# A minibinder for a bacterial HIT domain, step by step

The starting design is a 67-residue minibinder with two helices and an extended N-terminal tail. It sits against a bacterial HIT domain-containing protein, with the tail alongside a target strand and the helices over the neighboring strands and loops. All structures and effects on binding described here are computed predictions, and none has been measured.

Target sequence: MNSDFYCDSILSGRVPFVTIAESSGVLAFEHTQPTWEIHIVVIPKQHVRQLIEVQDAALFGEIFTLMSGIIMDRGFAETNYKIITNGGSYQSTQHLHFHLVSGKPLDPGNPAQSGEMMV

Starting design: QSIRILRLTPEEEAALIALRRLGREIIRIERLDPGSPEYEEVERRRQEVLLEALRRQQAEEAAAAGQ

A model of the two together, with the target as the first chain:
């Protein structure tokens, strides 16, 4: 068993978390260590480790449809947002995930606030 | 395909932003890894706000379905 927090805790239902959005194949929840005023993690429910391992392009459609829904429903299009996914050596958790962030960085001037150090 | 999105009131969102800032300041000042008692309490308070938002939304949906 790997140390994939997303699979072991959130997707398994072992630790109940209040999620902020969900579709049949995708889940969105608050980052446990947010570094932006609004910091949402979006994951496929299927265990896919990396961006390049996605076999079915429909999964990307579902991921971005859910993120677009959040952006529209929360009004981020009228303020600001970034969508970030870290790959290779920048990716610590080996479950494909996207960061949807909005508002100000919580550690301004810290290189981690550029999105390169978010795992 | 069904999609569920938790809607937050402006008050709920402001409370969560304040808690996220507080958690970040705890980490910075105390130089602690996540999981310190002080940080865990902030995380718990964030989950409470989200849970109450979910309960509010569920009640609104139930009322609408009963009409």
């Amino acid at each position: 068993m790997n140390s994939d927090f997303y699979c072991d805790s959130i997707l398994s239902g072992r630790v109940p978390f209040v999620t902020i959005a969900e579709s049949s194949g995708v889940l969105a929840f608050e980052h446990t260590q947010p570094t932006w005023e609004i910091h949402i993690v979006v994951i496929p429910k299927q265990h896919v480790r990396q961006l390049i391992e996605v076999q079915d392009a429909a999964l990307f459609g579902e991921i971005f449809t859910l993120m677009s829904g959040i952006i529209m429903d929360r009004g981020f299009a009228e303020t600001n947002y970034k969508i970030i996914t870290n790959g290779g050596s920048y990716q610590s958790t080996q479950h494909l995930h996207f960061h949807l962030v909005s508002g100000k960085p919580l550690d301004p001037g810290n290189p981690a606030q550029s999105g390169e150090m978010m795992v | 395909q069904s999609i569920r999105i938790l809607r937050l009131t402006p008050e709920e969102e402001a409370a969560l932003i304040a808690l996220r800032r507080l958690g970040r300041e705890i980490i910075r000042i105390e130089r602690l890894d996540p999981g310190s008692p002080e940080y865990e309490e902030v995380e718990r308070r964030r989950q409470e706000v989200l849970l109450e938002a979910l309960r509010r939304q569920q009640a609104e949906e139930a009322a609408a379905a009963g009409q």

The binder's tail pairs its backbone with target Ile20 and Glu22 and passes target Asp73 and Arg74. Its first helix presents arginines to target Glu30, Glu37 and Asp107, while its second lies over target Phe17 and Val18.

Each step changes the best design so far, called the parent sequence, and is compared with it. Substitutions are always in the binder.

## Step 1

Binder Glu13, in the first helix, rests against target Ile38 and forms a salt bridge with target Arg74. Does Glu13 to Met reduce the predicted affinity?

No, it leaves it about as it is, and the parent sequence stays. Met13 still lies against Arg74 but loses the salt bridge and the Ile38 contact. Other contacts shift both ways: binder Leu6 gains a backbone hydrogen bond to Arg74, for example, while binder Arg24 loses its salt bridge to target Asp107. A long neutral side chain seems an adequate stand-in here.

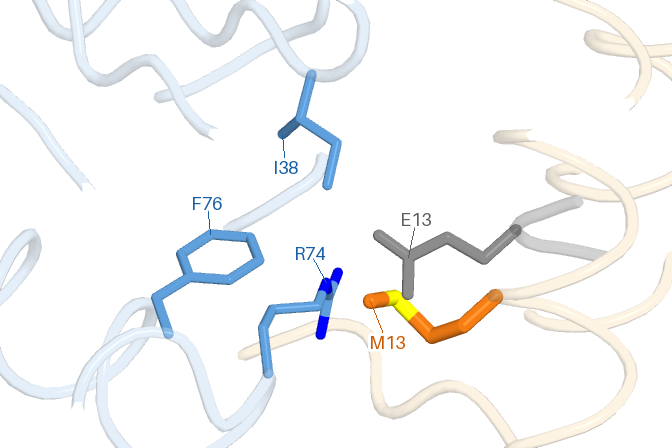
Glu13 to Met near target Ile38, Arg74 and Phe76, with the old side chain gray, the new one orange and the target's residues blue. The close-ups each come from a single predicted structure, whose polar contacts are dashed; the text follows the consensus of the predictions, so the two can differ.

## Step 2

Binder Arg28, in the first helix, hydrogen-bonds to the backbone of target Leu106. Binder Arg46, in the second, pairs with target Glu30, bonds to the His31 and Thr32 backbone and touches target Pro34. With Arg28 to Lys and Arg46 to Asn, is the variant predicted to bind more tightly than the parent sequence?

No, far less tightly, and it is dropped. Its position on the target becomes uncertain, so no new contacts can be read. Short, neutral asparagine probably cannot replace the network around Arg46, though Lys28 may share the blame.

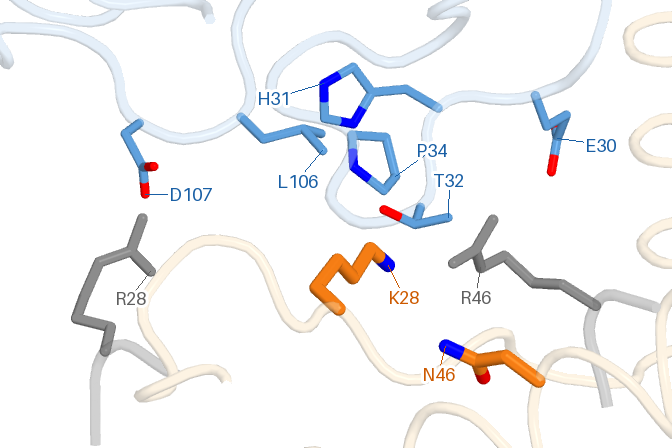
Arg28 to Lys and Arg46 to Asn, laid onto the parent's pose, with target Glu30, His31, Thr32, Pro34, Leu106 and Asp107.

## Step 3

In the binder's tail, Ile5 nestles against target Ala21, Gly69 and Asp73, while Leu6 touches target Ile20 and pairs with its backbone. What is the predicted verdict on Ile5 to Thr with Leu6 to Ile: a help, a hindrance or neither?

A large hindrance, so the parent sequence stays. The variant has no dependable placement. Threonine offers less nonpolar surface, and isoleucine branches closer to the backbone than leucine does, so either could unseat the tail.

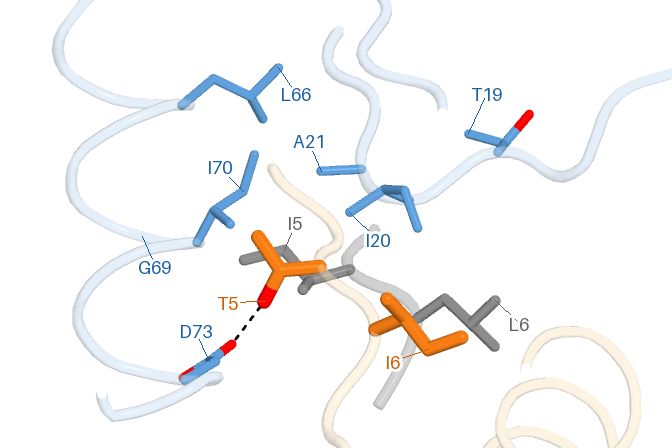
Ile5 to Thr and Leu6 to Ile among target Ile20, Ala21, Gly69 and Asp73.

## Step 4

Binder Glu43, in the second helix, only grazes target Thr32. Is predicted binding better after Glu43 to Gln, or not?

Not better; it is essentially unchanged, and the substitution is not kept. Gln43 donates a hydrogen bond to the Thr32 backbone. An exposed bond like this may gain little because it replaces bonds to water.

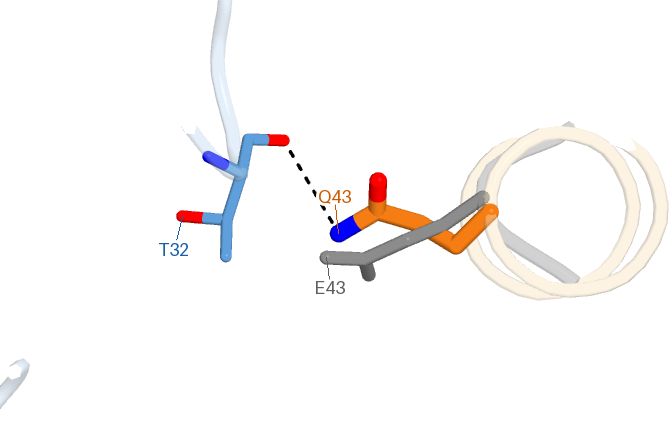
Glu43 to Gln beside target Thr32.

## Step 5

At the binder's tip, Gln1 hydrogen-bonds to target Ser24, and further along the tail Arg7 leans on target Asp73 in a salt bridge. How is a variant with Gln1 to Tyr and Arg7 to Tyr expected to bind compared with the parent sequence?

Far more weakly, and it is set aside. No reliable pose emerges. Stiff aromatic rings may fit poorly where flexible polar side chains sat, and tyrosine has no positive charge for Asp73, but the two effects cannot be separated.

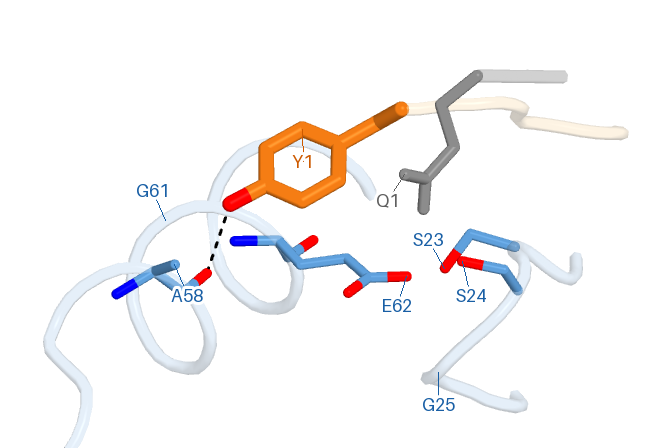
Gln1 to Tyr near target Ser23, Ser24 and Glu62.

## Step 6

Binder Arg4, in the tail, hydrogen-bonds to target Thr19, including its backbone, and pairs backbone to backbone with target Glu22. Binder Glu13 meets target Ile38 and Arg74. Does Arg4 to Tyr with Glu13 to Asn reduce the predicted affinity?

Yes, it reduces it greatly, so neither is kept. The model cannot place this variant with confidence. Tyrosine may be unable to reproduce the Thr19 bonds, and asparagine may be too short to reach Arg74.

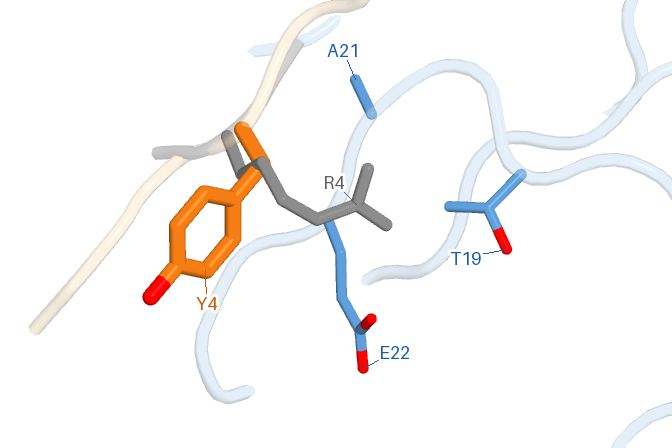
Arg4 to Tyr beside target Thr19, Ala21 and Glu22.

## Step 7

Now Arg4 to Tyr is made alone, replacing the residue that bonds to target Thr19 and Glu22. Is this variant predicted to bind more tightly than the parent sequence?

No, less tightly, and it is dropped. The pose is again uncertain, so tyrosine here is enough to do harm. The decline is smaller than in step 6, which suggests that Asn13 adds a cost of its own there.

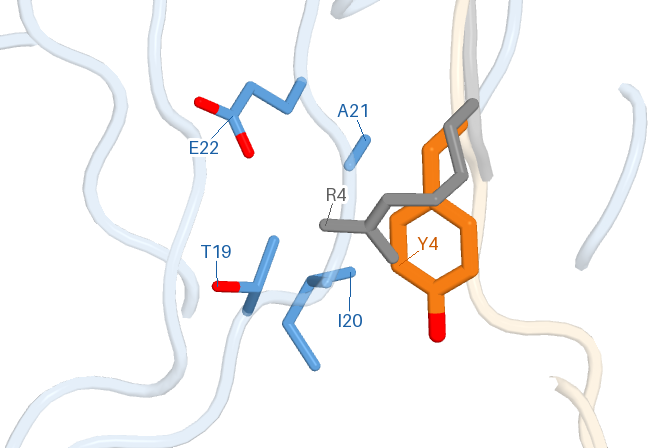
Arg4 to Tyr alongside target Thr19, Ile20, Ala21 and Glu22.

## Step 8

Binder Arg4 bonds to target Thr19 and Glu22, while binder Glu43 just brushes target Thr32. Is Arg4 to Thr with Glu43 to Asn predicted to be a help, a hindrance or neither?

A hindrance, and the parent sequence stays. Thr4 preserves the backbone pairing with Glu22 but loses the Thr19 bonds, and Asn43 remains marginal. Binder Arg20 gains a contact with target Glu37. Together with step 7, this suggests that arginine's reach is useful at position 4, although Asn43 is not tested alone.

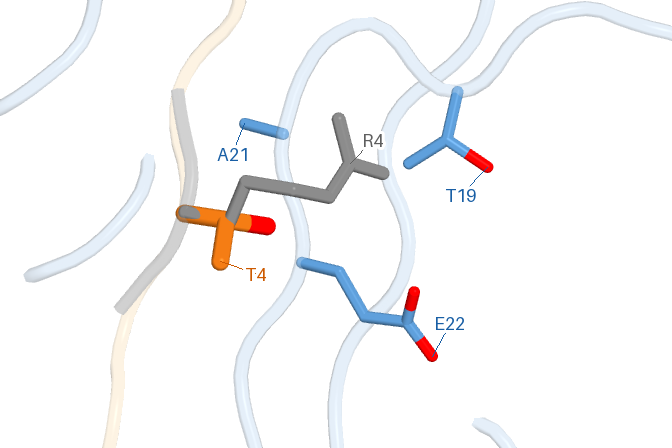
Arg4 to Thr beside target Thr19, Ala21 and Glu22.

## Step 9

Binder Glu13 touches target Ile38 and pairs with target Arg74. Is predicted binding better after Glu13 to Asp, or not?

It is far worse, with no trustworthy pose, and the substitution is discarded. Aspartate keeps the charge but is one carbon shorter. Since long, neutral methionine is tolerated and short asparagine appears costly, length probably matters more than charge here.

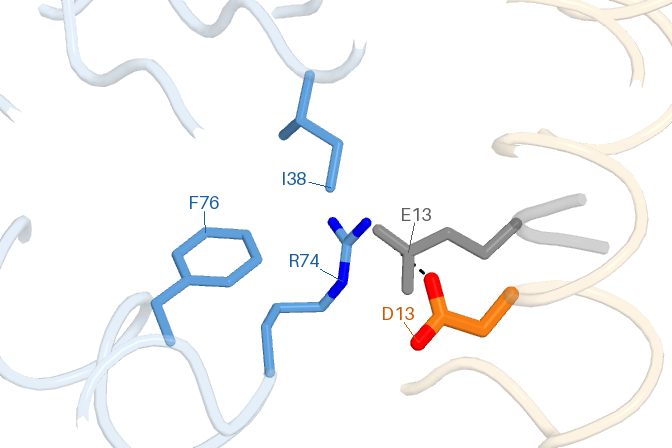
Glu13 to Asp near target Ile38, Arg74 and Phe76.

## Step 10

Binder Pro34, in the loop between the helices, rests on target Gln33. Binder Arg46 engages target Glu30, His31, Thr32 and Pro34. How is a variant with Pro34 to Ser and Arg46 to Glu expected to bind compared with the parent sequence?

More weakly, so it is not kept. Neither new residue holds a stable contact, and binder Arg21 no longer lies against target Glu37 and Leu106. Glu46 brings a negative charge toward Glu30, a plausible cause, while serine may also loosen the binder's loop.

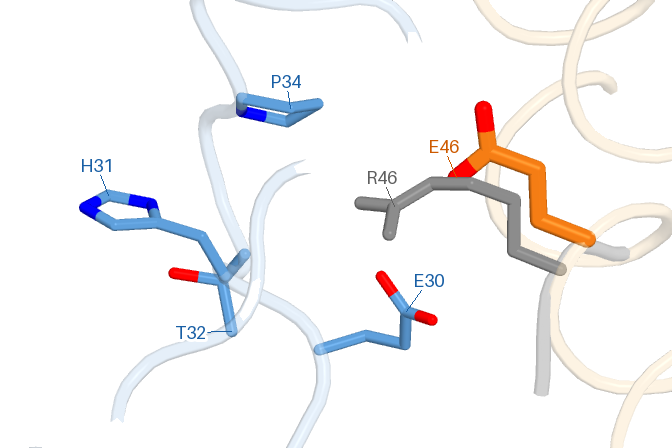
Arg46 to Glu near target Glu30, His31, Thr32 and Pro34.

## Step 11

Binder Arg31, in the connecting loop, has no lasting contact with the target, and binder Glu43 only skims target Thr32. Does Arg31 to Gly with Glu43 to Phe reduce the predicted affinity?

No, it raises it greatly, and this variant becomes the parent sequence. Phe43 settles against target Phe17 and Thr32, while Gly31 makes no steady contact. The ring likely covers nonpolar surface that glutamate, glutamine and asparagine leave unused. Glycine could also help the loop turn, so the credit belongs to the pair.

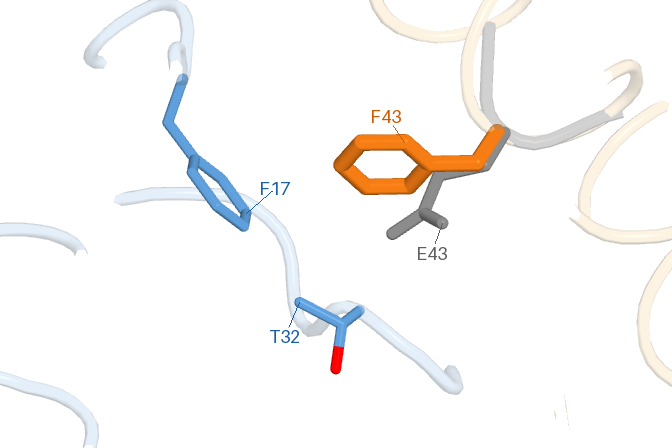
Glu43 to Phe beside target Phe17 and Thr32.

## Step 12

Binder Arg7 forms a salt bridge with target Asp73. Binder Arg21, in the first helix, forms one with target Glu37 and touches target Leu106. With Arg7 to Met and Arg21 to Gln, is the variant predicted to bind more tightly than the parent sequence?

No, less tightly, and the parent sequence stays. Met7 still touches Asp73 and Gln21 still touches Leu106, but both salt bridges are gone. This acidic surface seems to favor positive partners, though the step cannot show which matters more.

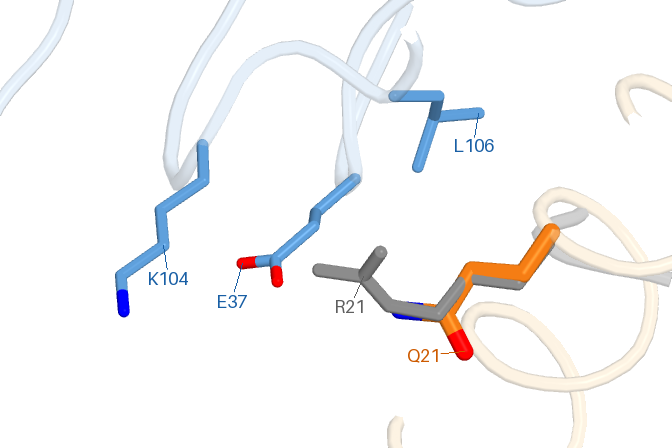
Arg21 to Gln near target Glu37, Lys104 and Leu106.

## Step 13

Binder Glu12 and Ala15, in the first helix, make no consistent contact with the target. What is the predicted verdict on Glu12 to Asp with Ala15 to Arg: a help, a hindrance or neither?

A help, and both are carried into the new parent sequence. Neither new residue engages the target, so contacts do not explain the gain. An effect on the helix or on overall charge is possible.

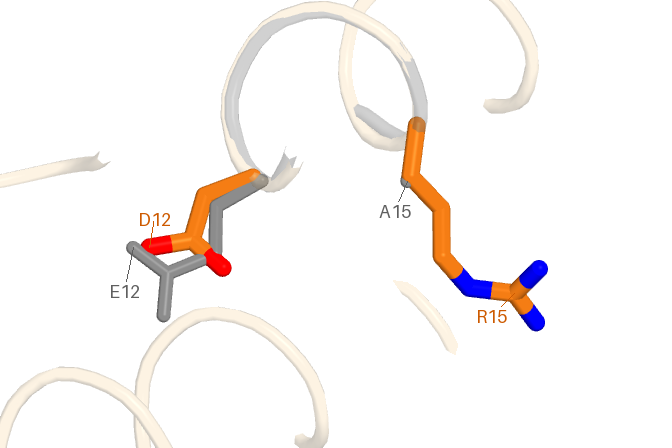
Glu12 to Asp and Ala15 to Arg, with no target residue close enough to be drawn.

## Step 14

Binder Ile26, also in the first helix, has no sustained contact with the target. Is predicted binding better after Ile26 to Leu, or not?

Better, yes, and Leu26 joins the parent sequence. It does not engage the target either, and binder Arg21 even loses some close contact with target Glu37. The interface offers no explanation, but leucine generally suits helices better than isoleucine and may steady the fold.

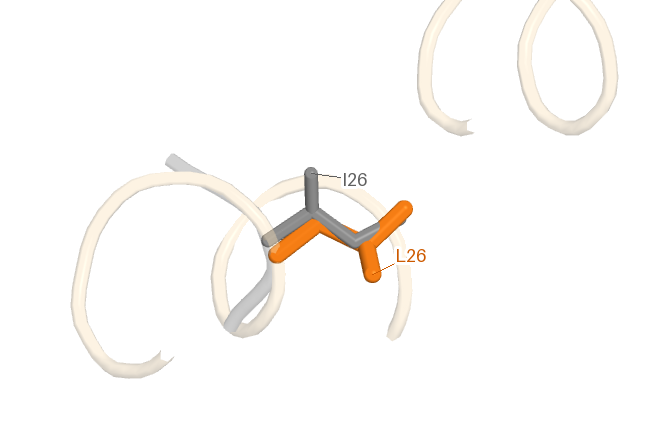
Ile26 to Leu, with no target residue near enough to be drawn.

## Step 15

In the parent sequence, binder Ile3 in the tail lies against target Leu66, and binder Phe43 covers target Phe17 and Thr32. How is a variant with Ile3 to Lys and Phe43 to Thr expected to bind by comparison?

More weakly, and it is dropped. Lys3 still touches Leu66, but Thr43 has no steady hold on the target. Binder Arg46 loses its bond to target His31 and binder Arg24 loses some packing, though binder Ile5 regains target Ala21. Removing the ring is a likely cause, and a charge beside Leu66 may also cost something.

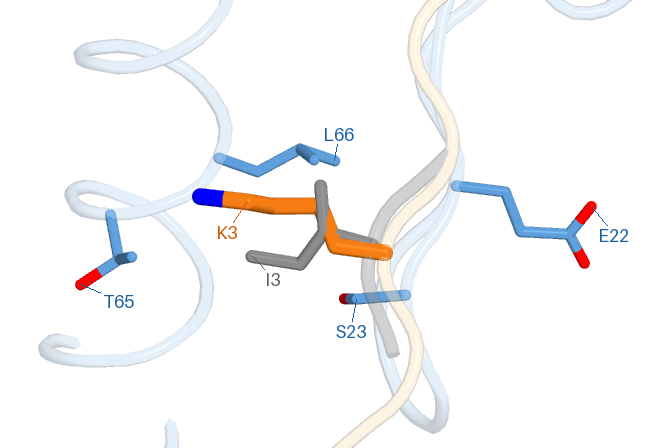
Ile3 to Lys near target Glu22, Ser23, Thr65 and Leu66.

## Step 16

Binder Arg24, in the first helix, lies along target Thr35, Leu106 and Asp107 and forms a salt bridge with Asp107. Does Arg24 to Lys reduce the predicted affinity?

Yes, it reduces it, so the parent sequence stays. Lys24 keeps only the Leu106 contact, and binder Arg28 also loses its salt bridge to Asp107, although binder Ile5 picks up target Ala21. Arginine's longer reach and broad, flat tip probably hold this loop in a way that charge alone cannot.

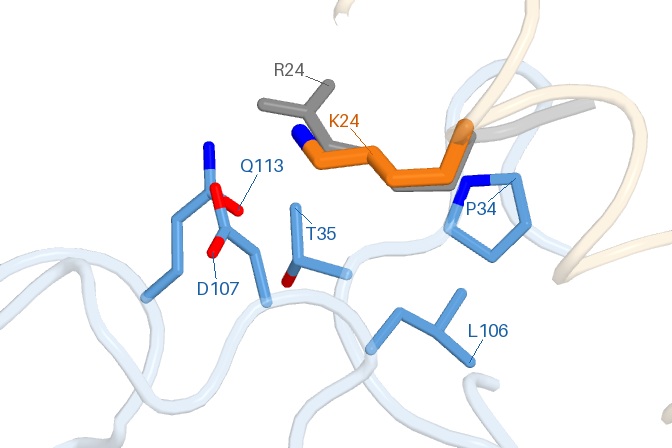
Arg24 to Lys near target Pro34, Thr35, Leu106 and Asp107.

## The best design

The best design comes from step 14 and carries Glu12 to Asp, Ala15 to Arg, Ile26 to Leu, Arg31 to Gly and Glu43 to Phe. It is predicted to bind far better than the starting design, with a confidently modelled interface.

Final sequence: QSIRILRLTPEDEARLIALRRLGRELIRIEGLDPGSPEYEEVFRRRQEVLLEALRRQQAEEAAAAGQ

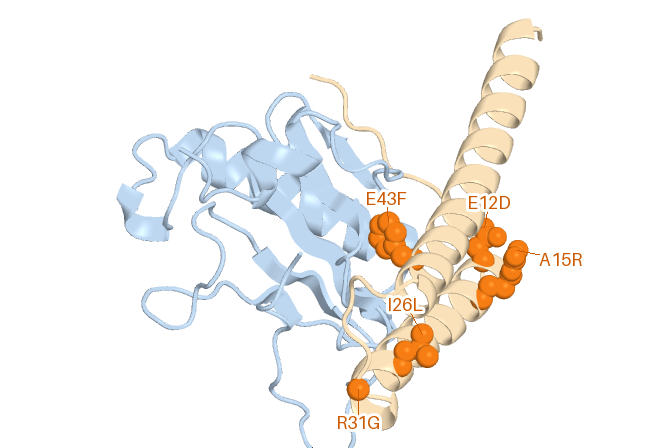
The whole final complex, with the target pale blue, the binder pale orange and the side chains that differ from the start as orange spheres.

## What this target wants

The predictions favor a tail that pairs its backbone with target Ile20 and Glu22, with nonpolar side chains at binder positions 3, 5 and 6 against target Leu66, Gly69 and Ile20. Arginine does best of the residues tried at position 4, although its Thr19 bonds are absent from the final model. Position 13 needs a long side chain, such as glutamate or methionine, to reach target Arg74.

Across the acidic surface, the predictions favor arginines: binder 20 and 46 for target Glu30, 21 for Glu37, and 24 and 28 for Asp107. Only Arg24 is tested alone. On the second helix, they favor phenylalanine at 43 against target Phe17 and Thr32, beside binder leucines 50, 51 and 54, which cover target Val18 and remain untested. Positions away from the interface can also improve predicted binding.

The predictions argue against short side chains at 13, tyrosine at 4, lysine at 24, and combinations that strip away salt bridges or nonpolar contacts. Even a substitution that keeps the charge can be costly when it changes the reach.